# Substitutions in an antibody Fv against a bacterial DUF952 domain-containing protein

Target, a DUF952 domain-containing protein: MIYKLLTSTEWDAAREAGHFAGSAVDRQDGFIHLSAAGQLVETARRHFAGATGLTLLAVDPEALGPELRWEPSRGGELFPHLYGTLPVAAVIEAHALPADTPPADAVAHLLG

Starting Fv, with each chain numbered sequentially: VH: QITLKESGPTLVKPTQTLTLTCTFSGFSLSNSYALVSWIRQPPGKALEWLASIEDDDDKNYNPSLKSRLTVTKDTSKNQVVLTMTNMDPVDTATYYCARKAGRLRFYWGQGTLVTVSS VL: DIQMTQSPSSLSTSVGDRVTITCRASQDIKYFLAWYQQKPGKAPKLLIYDASKLESGVASRFSGSGSGTDFTFTISSLQPEDVATYFCQQARGASVTFGQGTKLEIK

This is the structural model for those sequences.
């Protein structure tokens, strides 16, 4: 299982379109940034601190095919990068994060 | 279109401190997971990695030069800055900044030649 | 740090010949390796990424192979415009390291 944090507005648009084309950072970097379970809490802490209106997606990596690449990123660790759009059909779970909880704490609770 | 431009002095005296700035266009450091590196090439010699700075401000330095190097990032100016202390004529080189992109590509600046002489 | 050892350091051969250059990594870097061409006074130009993938706009006579620690770069039929220095770069680790380079000349 791999994970994506995005705004709930982005997720709503993706459900309507049938796919997610990436957040602003994903489009700037040229691939959709995803996280393994062991990477998610730190990603939430570093990049989503203070953010509200977030949804956590649990994604089936086997549904993504060869456009999913595990590439060196933070600290030389391999991260899942998707070179394409994320189909809604690949999303196994979607969890709206509570607005009154830091994103890192919310995702840690959902993982655990 | 992403562009990188190195700027700073082209002539430095021995013992002085070199400060080089890499300015990004078409790319935002504040909205990025990218790694930025400084690399140098002495005339007619191999490329030598100096330092890298990650999206979370984690820094990595070439161990043989670490005591002389500092890399910092100013996201409000969209800049990465390299400082190298105690310059010596052997440090004469073309200095490049580069950004690591997905699929393991680097986007390179044009480079700036820094000459260290009396 | 991951060290890259490249050979040969220089090579002189004829137009139309096959050129082979090797890089060895001090530890497993999987396929996270790139090959560059550099002409005097210019920034490096990417030719091959992910050990074997041809960069867009690069001539098909250039190729790369290998994984793990041993990597090979090939020019199938040398052209006059291929006179340059070639080098590998590992992109696996947090540090960035380069092969020493191979200066390619035509006899």
């Amino acid at each position: 299982m791999i994970y994506k944090l995005l705004t709930s507005t982005e997720w709503d648009a993706a459900r309507e379109a049938g796919h997610f084309a990436g957040s602003a950072v994903d489009r700037q970097d040229g691939f959709i940034h995803l996280s393994a379970a062991g990477q998610l809490v730190e990603t939430a802490r570093r990049h989503f601190a203070g953010a509200t209106g977030l949804t956590l997606l649990a994604v089936d990596p086997e549904a993504l095919g060869p456009e999913l690449r595990w590439e060196p990123s933070r600290g030389g660790e391999l991260f899942p990068h998707l070179y394409g759009t994320l189909p809604v059909a690949a999303v196994i779970e979607a969890h709206a994060l509570p607005a009154d909880t830091p994103p890192a704490d919310a995702v840690a609770h959902l993982l655990g | 279109q992403i562009t990188l431009k190195e700027s700073g002095p082209t002539l430095v005296k021995p013992t002085q401190t070199l400060t080089l700035t890499c300015t990004f266009s078409g790319f935002s450091l504040s909205n990025s997971y990218a790694l930025v590196s400084w690399i140098r090439q002495p005339p007619g010699k191999a490329l030598e990695w100096l330092a890298s700075i990650e999206d979370d401000d984690d820094k990595n330095y070439n161990p043989s030069l670490k005591s002389r190097l500092t890399v910092t990032k100013d996201t409000s100016k969209n800049q990465v800055v390299l400082t190298m202390t105690n310059m010596d004529p052997v440090d004469t080189a073309t200095y490049y900044c580069a950004r690591k992109a997905g699929r393991l590509r680097f986007y390179w600046g044009q480079g700036t030649l820094v000459t260290v002489s009396s | 740090d991951i060290q890259m050892t490249q050979s040969p350091s220089s090579l002189s051969t004829s137009v139309g010949d096959r050129v082979t250059i090797t890089c060895r990594a001090s530890q497993d870097i999987k396929y996270f390796l790139a090959w560059y061409q550099q002409k005097p006074g210019k920034a490096p130009k990417l030719l091959i990424y992910d050990a074997s993938k041809l960069e867009s706009g690069v001539a098909s006579r250039f190729s790369g192979s290998g994984s793990g620690t041993d990597f090979t770069f090939t020019i199938s039929s040398l052209q006059p415009e291929d006179v340059a220095t070639y080098f590998c770069q590992q992109a696996r680790g947090a540090s960035v390291t380069f092969g020493q380079g191979t200066k390619l000349e035509i006899k």

All structures and outcomes here are computed predictions, and none has been tested by experiment.

## Design 1: VH G102I/R103M and VL F32E

What happens when CDR-H3 takes VH G102I/R103M and CDR-L1 takes VL F32E? The combination is predicted to destabilize the complex severely, so the starting Fv remains the parent sequence.

Originally, VH G102 grazes the target, VH R103 hydrogen-bonds through its backbone to target E71 and Y83, and VL F32 rests against target E71, P72 and L78. The variant cannot be placed reliably. Glutamate may suit that partly acidic, partly nonpolar patch poorly, or isoleucine may be too bulky, but the effects cannot be separated.

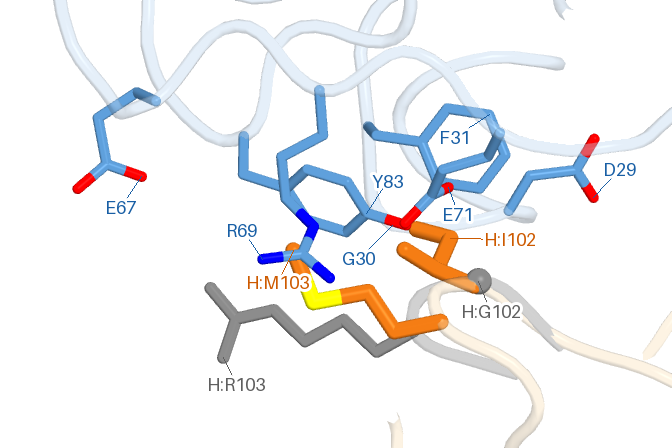
VH G102I/R103M overlaid on the parent's pose near target F31, R69, E71 and Y83, with old side chains gray, new ones orange and target residues blue. Here and below, any dashes link polar atoms that lie close in one sampled model; the text counts only contacts that most of the models share.

## Design 2: VH N31Y

How does an aromatic ring fare in CDR-H1? VH N31Y is predicted to diminish binding and is dropped.

The asparagine's backbone hydrogen-bonds to target Q28, whereas tyrosine only brushes target V25 and Q28. Losing that bond without gaining firm packing is the likely cost.

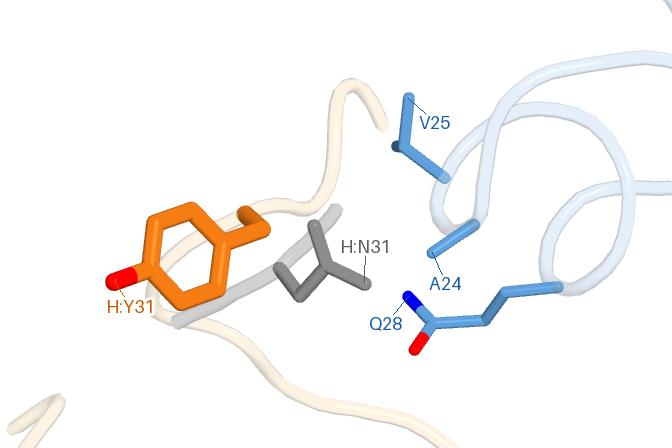
VH N31Y beside target A24, V25 and Q28.

## Design 3: VH D56M

What does VH D56M do in CDR-H2? It is predicted to boost binding greatly, and it enters the parent sequence.

Aspartate's salt bridge with target R46 gives way to methionine lying against target H47. Elsewhere, VH D55 gains a salt bridge with target R74, VH K100 hydrogen-bonds to the backbone of target P72, and VL A94 meets target G75. An uncharged side chain is cheaper to remove from water, and it may let this very acidic loop, and the whole Fv, settle more closely.

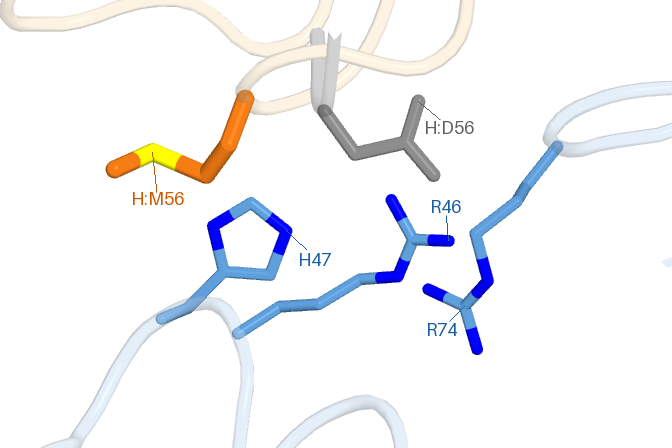
VH D56M with target R46, H47 and R74.

## Design 4: VH S28G/D55R and VL R92K

What follows from combining VH S28G/D55R with VL R92K? The set is predicted to be very harmful and is discarded.

VH D55 pairs with target R46 and R74 and hydrogen-bonds to target H47, while arginine merely skims that histidine. In CDR-L3, lysine loses the bond from VL R92 to the backbone of target G76. VH G28 preserves the backbone bond to target Q28. A positive charge facing two arginines is the leading suspect, although it is not tested alone.

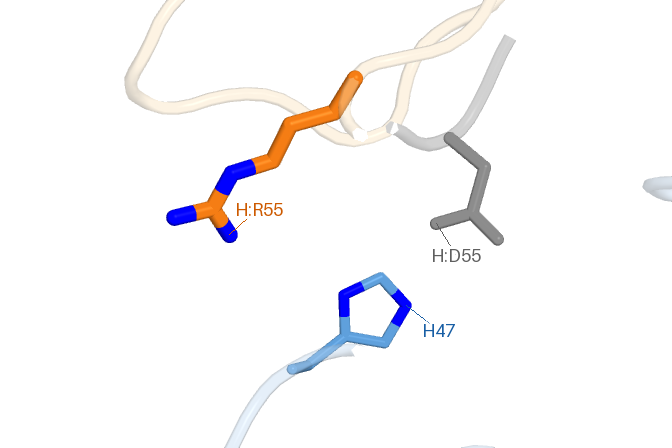
VH D55R near target H47, with the old binder overlaid on the new pose.

## Design 5: VH D58Q

Does exchanging an acid for an amide matter in CDR-H2? VH D58Q is predicted to diminish binding sharply, and the parent sequence stands.

The aspartate has only glancing contact with target R46, R74 and G75, yet the glutamine variant has no dependable docking position. Such light contacts do not explain so large an effect, though longer-range attraction to the arginines may contribute.

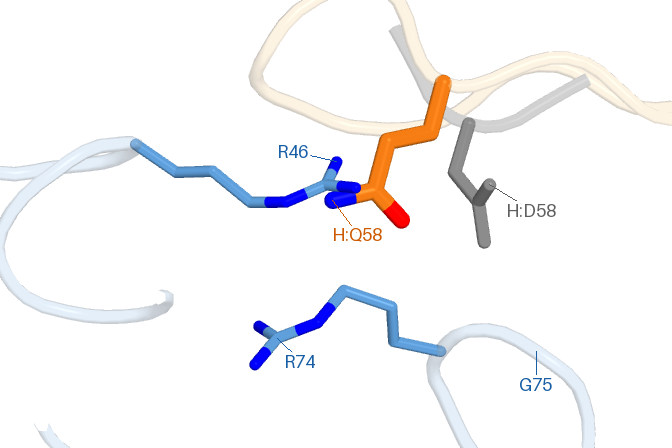
VH D58Q overlaid on the parent's pose near target R46, R74 and G75.

## Design 6: VH N31Q/D55E/K100W

What if each VH binding loop receives a larger side chain? VH N31Q/D55E/K100W is predicted to destabilize the complex strongly and is set aside.

VH Q31 keeps the backbone bond to target Q28. VH E55 still engages target H47 but loses the salt bridges to target R46 and R74, suggesting that geometry matters alongside charge. VH W100 leans on target P72 instead of hydrogen-bonding to it, and VH L104 loses its packing there. New contacts from VH E54 and R99 apparently cannot compensate, and no single substitution can be blamed.

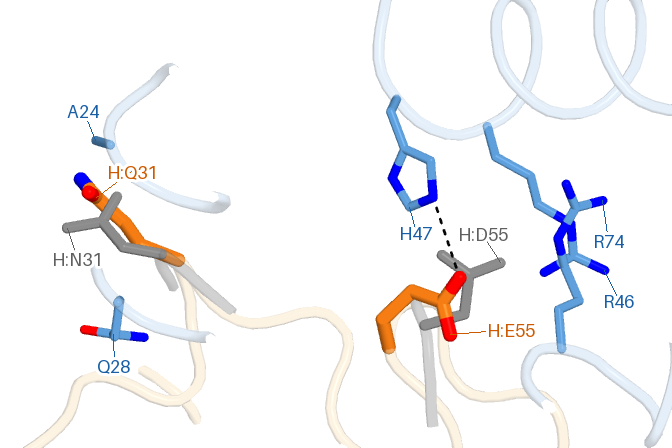
VH N31Q/D55E with target A24, Q28, R46, H47 and R74.

## Design 7: VH G102A

What difference does one methyl group make in CDR-H3? VH G102A is predicted to stabilize the complex and is carried forward.

Glycine only grazes target D29, F31 and Y83, whereas alanine sits against the Y83 ring. VH N31 also gains contacts with target A24 and V25, although VH D55 and VL A94 lose some packing. The methyl group plausibly fills a small gap and limits the loop's flexibility.

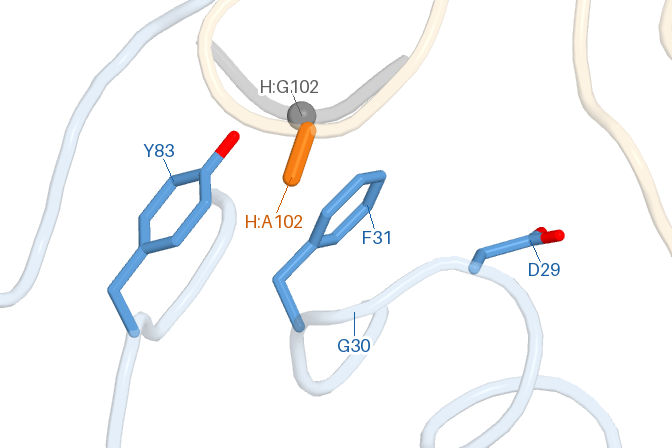
VH G102A among target D29, G30, F31 and Y83.

## Design 8: VH N60Y/R103Y and VL A94I

How do VH N60Y/R103Y and VL A94I fare together? They are predicted to be helpful, and all three join the parent sequence.

In CDR-H2, VH Y60 hydrogen-bonds to the backbone of target G75, where asparagine had no lasting contact. VH E54 gains a bond to the same backbone, and VL I94 presses against this glycine, which alanine only brushed. VH Y103 retains the packing against target R69 and Y83 and the backbone bond to Y83. It gives up a salt bridge with target E67 but removes a positive charge beside R69. Both closer coverage of the glycine and reduced repulsion may contribute.

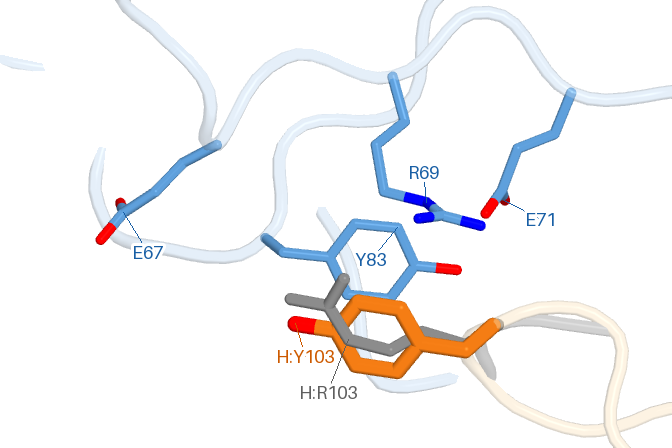
VH R103Y with target E67, R69, E71 and Y83.

## Design 9: VH N31R

What does a long, positive side chain do in CDR-H1? VH N31R is predicted to be harmless but offers no gain, so it is not adopted.

Asparagine now nestles against target A24 and V25 and hydrogen-bonds to their backbones. Arginine loses these contacts but keeps its own backbone bond to target Q28, which may be the more important interaction.

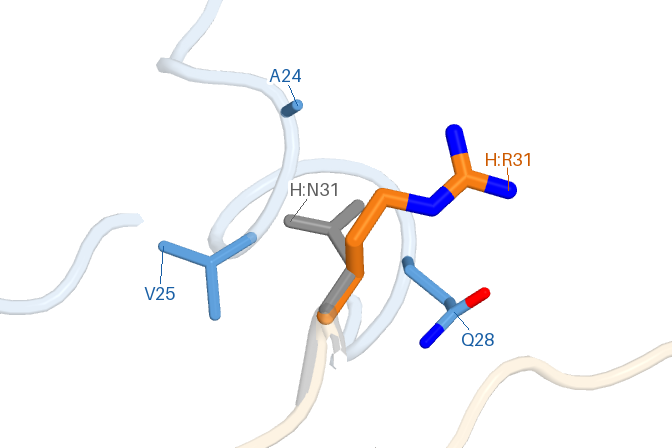
VH N31R beside target A24, V25 and Q28.

## Design 10: VH D55T and VL Y31T/D50G

What comes of VH D55T with VL Y31T/D50G? The group is predicted to diminish binding and is left behind.

VH T55 loses the salt bridges to target R46 and R74 and scarcely reaches target H47, while neighboring VH E54 and M56 also lose contacts. In CDR-L2, VL G50 gives up the salt bridge to target R69, and VL T31 loses a faint contact there. Removing acids that face arginines is a plausible cause, but the individual costs are unknown.

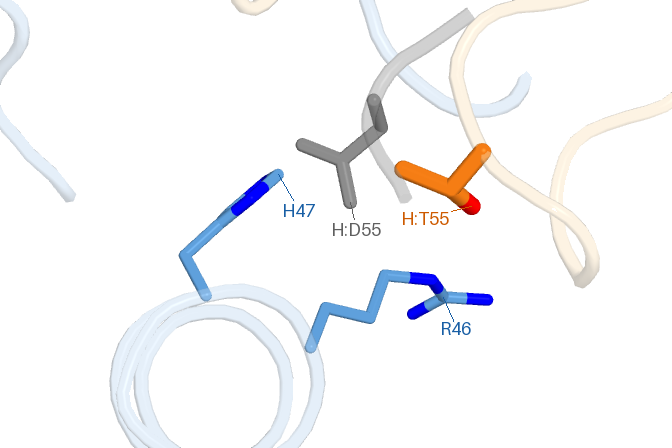
VH D55T near target R46 and H47, with the old binder overlaid on the new pose.

## Design 11: VH N31L

How does nonpolar leucine compare with asparagine? VH N31L is predicted to leave binding about the same, and the parent sequence is retained.

The contacts with target A24 and V25 disappear, while the bond to target Q28 survives. Because that bond uses the binder's backbone, very different side chains can support it.

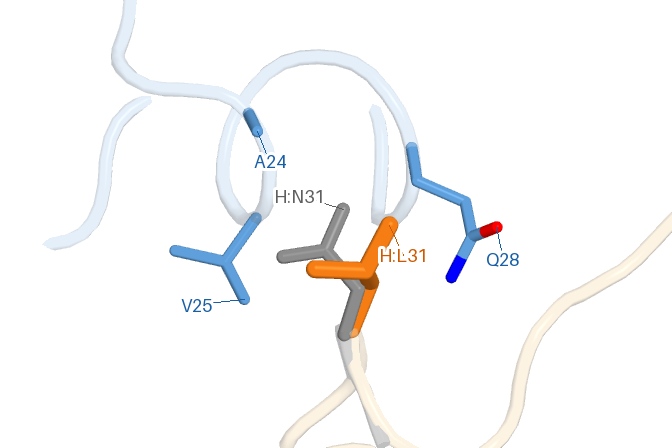
VH N31L next to target A24, V25 and Q28.

## Design 12: VH N31R and VL Y31T/R92L

What if VH N31R is joined by VL Y31T/R92L? The trio is predicted to be neither helpful nor harmful and is not kept.

VH R31 again holds only the backbone bond to target Q28, and VL T31 loses tyrosine's light touch on target R69. VL L92 trades a hydrogen bond to target G76 and packing against L78 for contact with target P72. Tolerance of VL Y31T here points toward the lost acids as the problem in design 10.

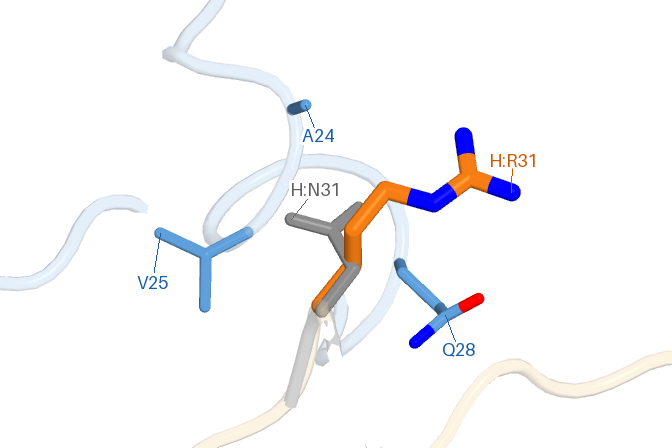
VH N31R with target A24, V25 and Q28.

## Design 13: VH A101G and VL K30N/R92L

How does the Fv respond to VH A101G with VL K30N/R92L? Predicted stability hardly moves, so the parent sequence stays.

VH position 101 makes no persistent contact either way. VL N30 loses a marginal contact with target L78, and VL L92 only skims target P72 and L78, without arginine's hydrogen bond. VH A102 loses its packing against target Y83, perhaps offset by VH D55 settling against target R74 and VL I94 against target G76.

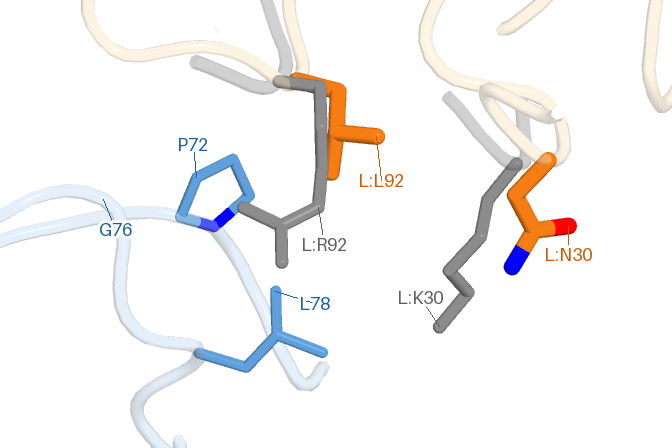
VL K30N/R92L near target P72, G76 and L78.

## Design 14: VH N31Y

What does VH N31Y do in the current parent sequence? This time it is predicted to be harmless, though it is not carried forward.

Tyrosine sheds the contacts with target A24 and V25 but keeps the backbone bond to target Q28 that it lost in design 2. The intervening substitutions may seat the loop differently, so that the same change has a different effect.

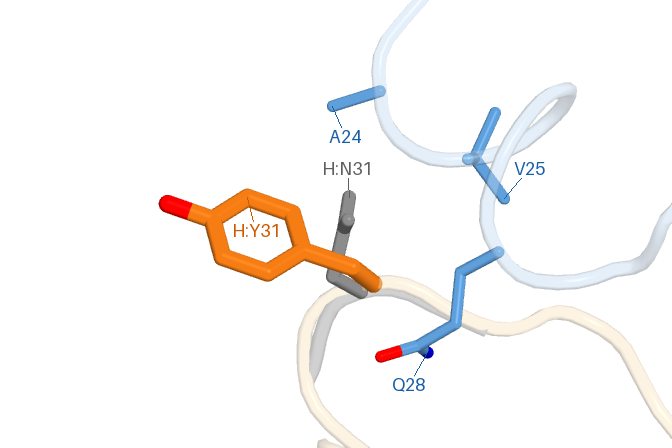
VH N31Y alongside target A24, V25 and Q28.

## Design 15: VH S32R

What about arginine one position further along CDR-H1? VH S32R is predicted to destabilize the complex, and serine stays.

Serine hydrogen-bonds to target D29. Arginine instead reaches target H47, lying against it and bonding to its backbone, while VH N31 loses its bonds to target A24 and V25. Since those bonds seem dispensable in other designs, the lost D29 interaction or the added bulk is the likelier cost.

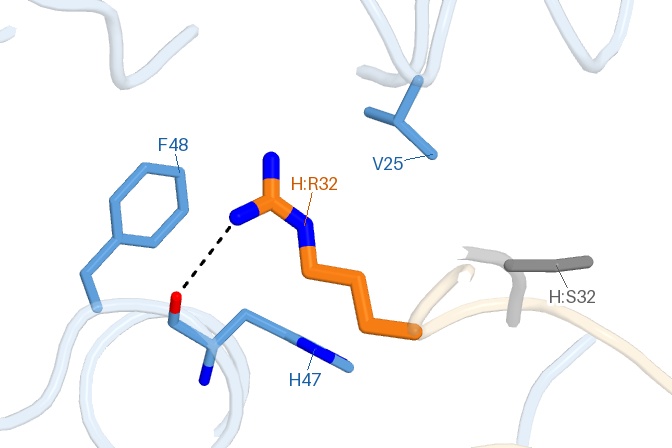
VH S32R near target V25, H47 and F48, with the old binder overlaid on the new pose.

## Design 16: VH M56Y

How does a ring compare with methionine in CDR-H2? VH M56Y is predicted to neither boost nor diminish binding, so methionine remains.

Methionine rests against target R46 and H47, and tyrosine against R46 alone. Meanwhile, VH E54 bonds to the backbone of target R74, and VH D55 gains packing with target H47 and R74. The position appears to accept different sizeable, uncharged side chains.

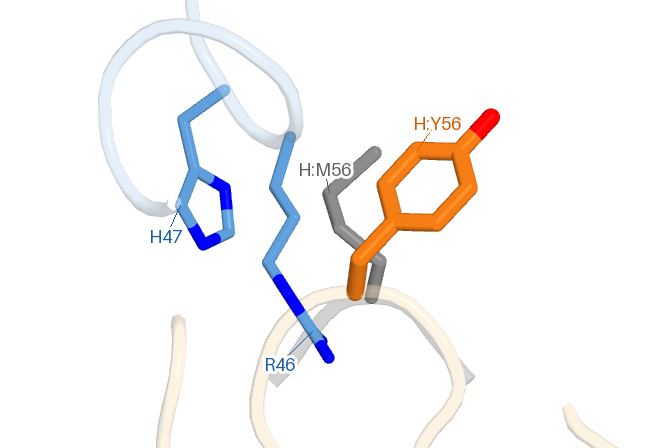
VH M56Y with target R46 and H47.

## Design 17: VL R92G

What happens when VL R92G removes a CDR-L3 side chain entirely? The change is predicted to be harmless, without displacing the parent sequence.

Glycine loses the bond to the backbone of target G76 and the contact with target L78, and just grazes target P72. As the leucine variants also suggest, arginine's contacts here probably bring little net benefit.

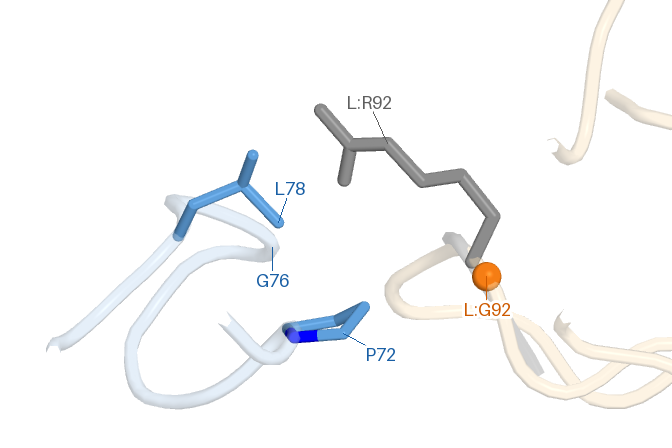
VL R92G near target P72, G76 and L78.

## The resulting Fv and what the target wants

The best design overall is design 8, carrying VH D56M/N60Y/G102A/R103Y and VL A94I. It is predicted to bind far better than the starting Fv, and its interface is modelled with confidence.

Final sequence: VH: QITLKESGPTLVKPTQTLTLTCTFSGFSLSNSYALVSWIRQPPGKALEWLASIEDMDDKYYNPSLKSRLTVTKDTSKNQVVLTMTNMDPVDTATYYCARKAAYLRFYWGQGTLVTVSS VL: DIQMTQSPSSLSTSVGDRVTITCRASQDIKYFLAWYQQKPGKAPKLLIYDASKLESGVASRFSGSGSGTDFTFTISSLQPEDVATYFCQQARGISVTFGQGTKLEIK

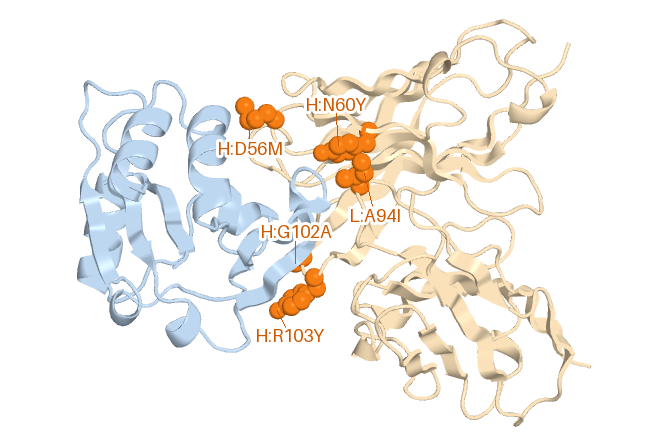
The whole final complex, with the target pale blue, the binder pale orange and the side chains that differ from the start as orange spheres.

Around target R46, H47 and R74, the predictions favor aspartates at VH 55 and 58, both salt-bridged in the final model, with a sizeable uncharged residue such as methionine or tyrosine at VH 56. They favor alanine at VH 102 against target Y83. VH Y60 and VL I94 at target G75, with VH Y103 beside target R69, are favored as a group.

In CDR-H1, the predictions favor a small hydrogen-bonding serine at VH 32 facing target D29, and an intact backbone bond from VH 31 to target Q28. Side chains at VH 31 and VL 92 can vary widely in the final background. VH Y33 and L104 supply modelled packing but are never substituted.

The predictions argue against VH D58Q and S32R. On the weaker evidence of combined substitutions, they also discourage replacing VH D55, removing VL D50 opposite target R69, or putting an acid in place of the VL F32 ring against target P72 and L78.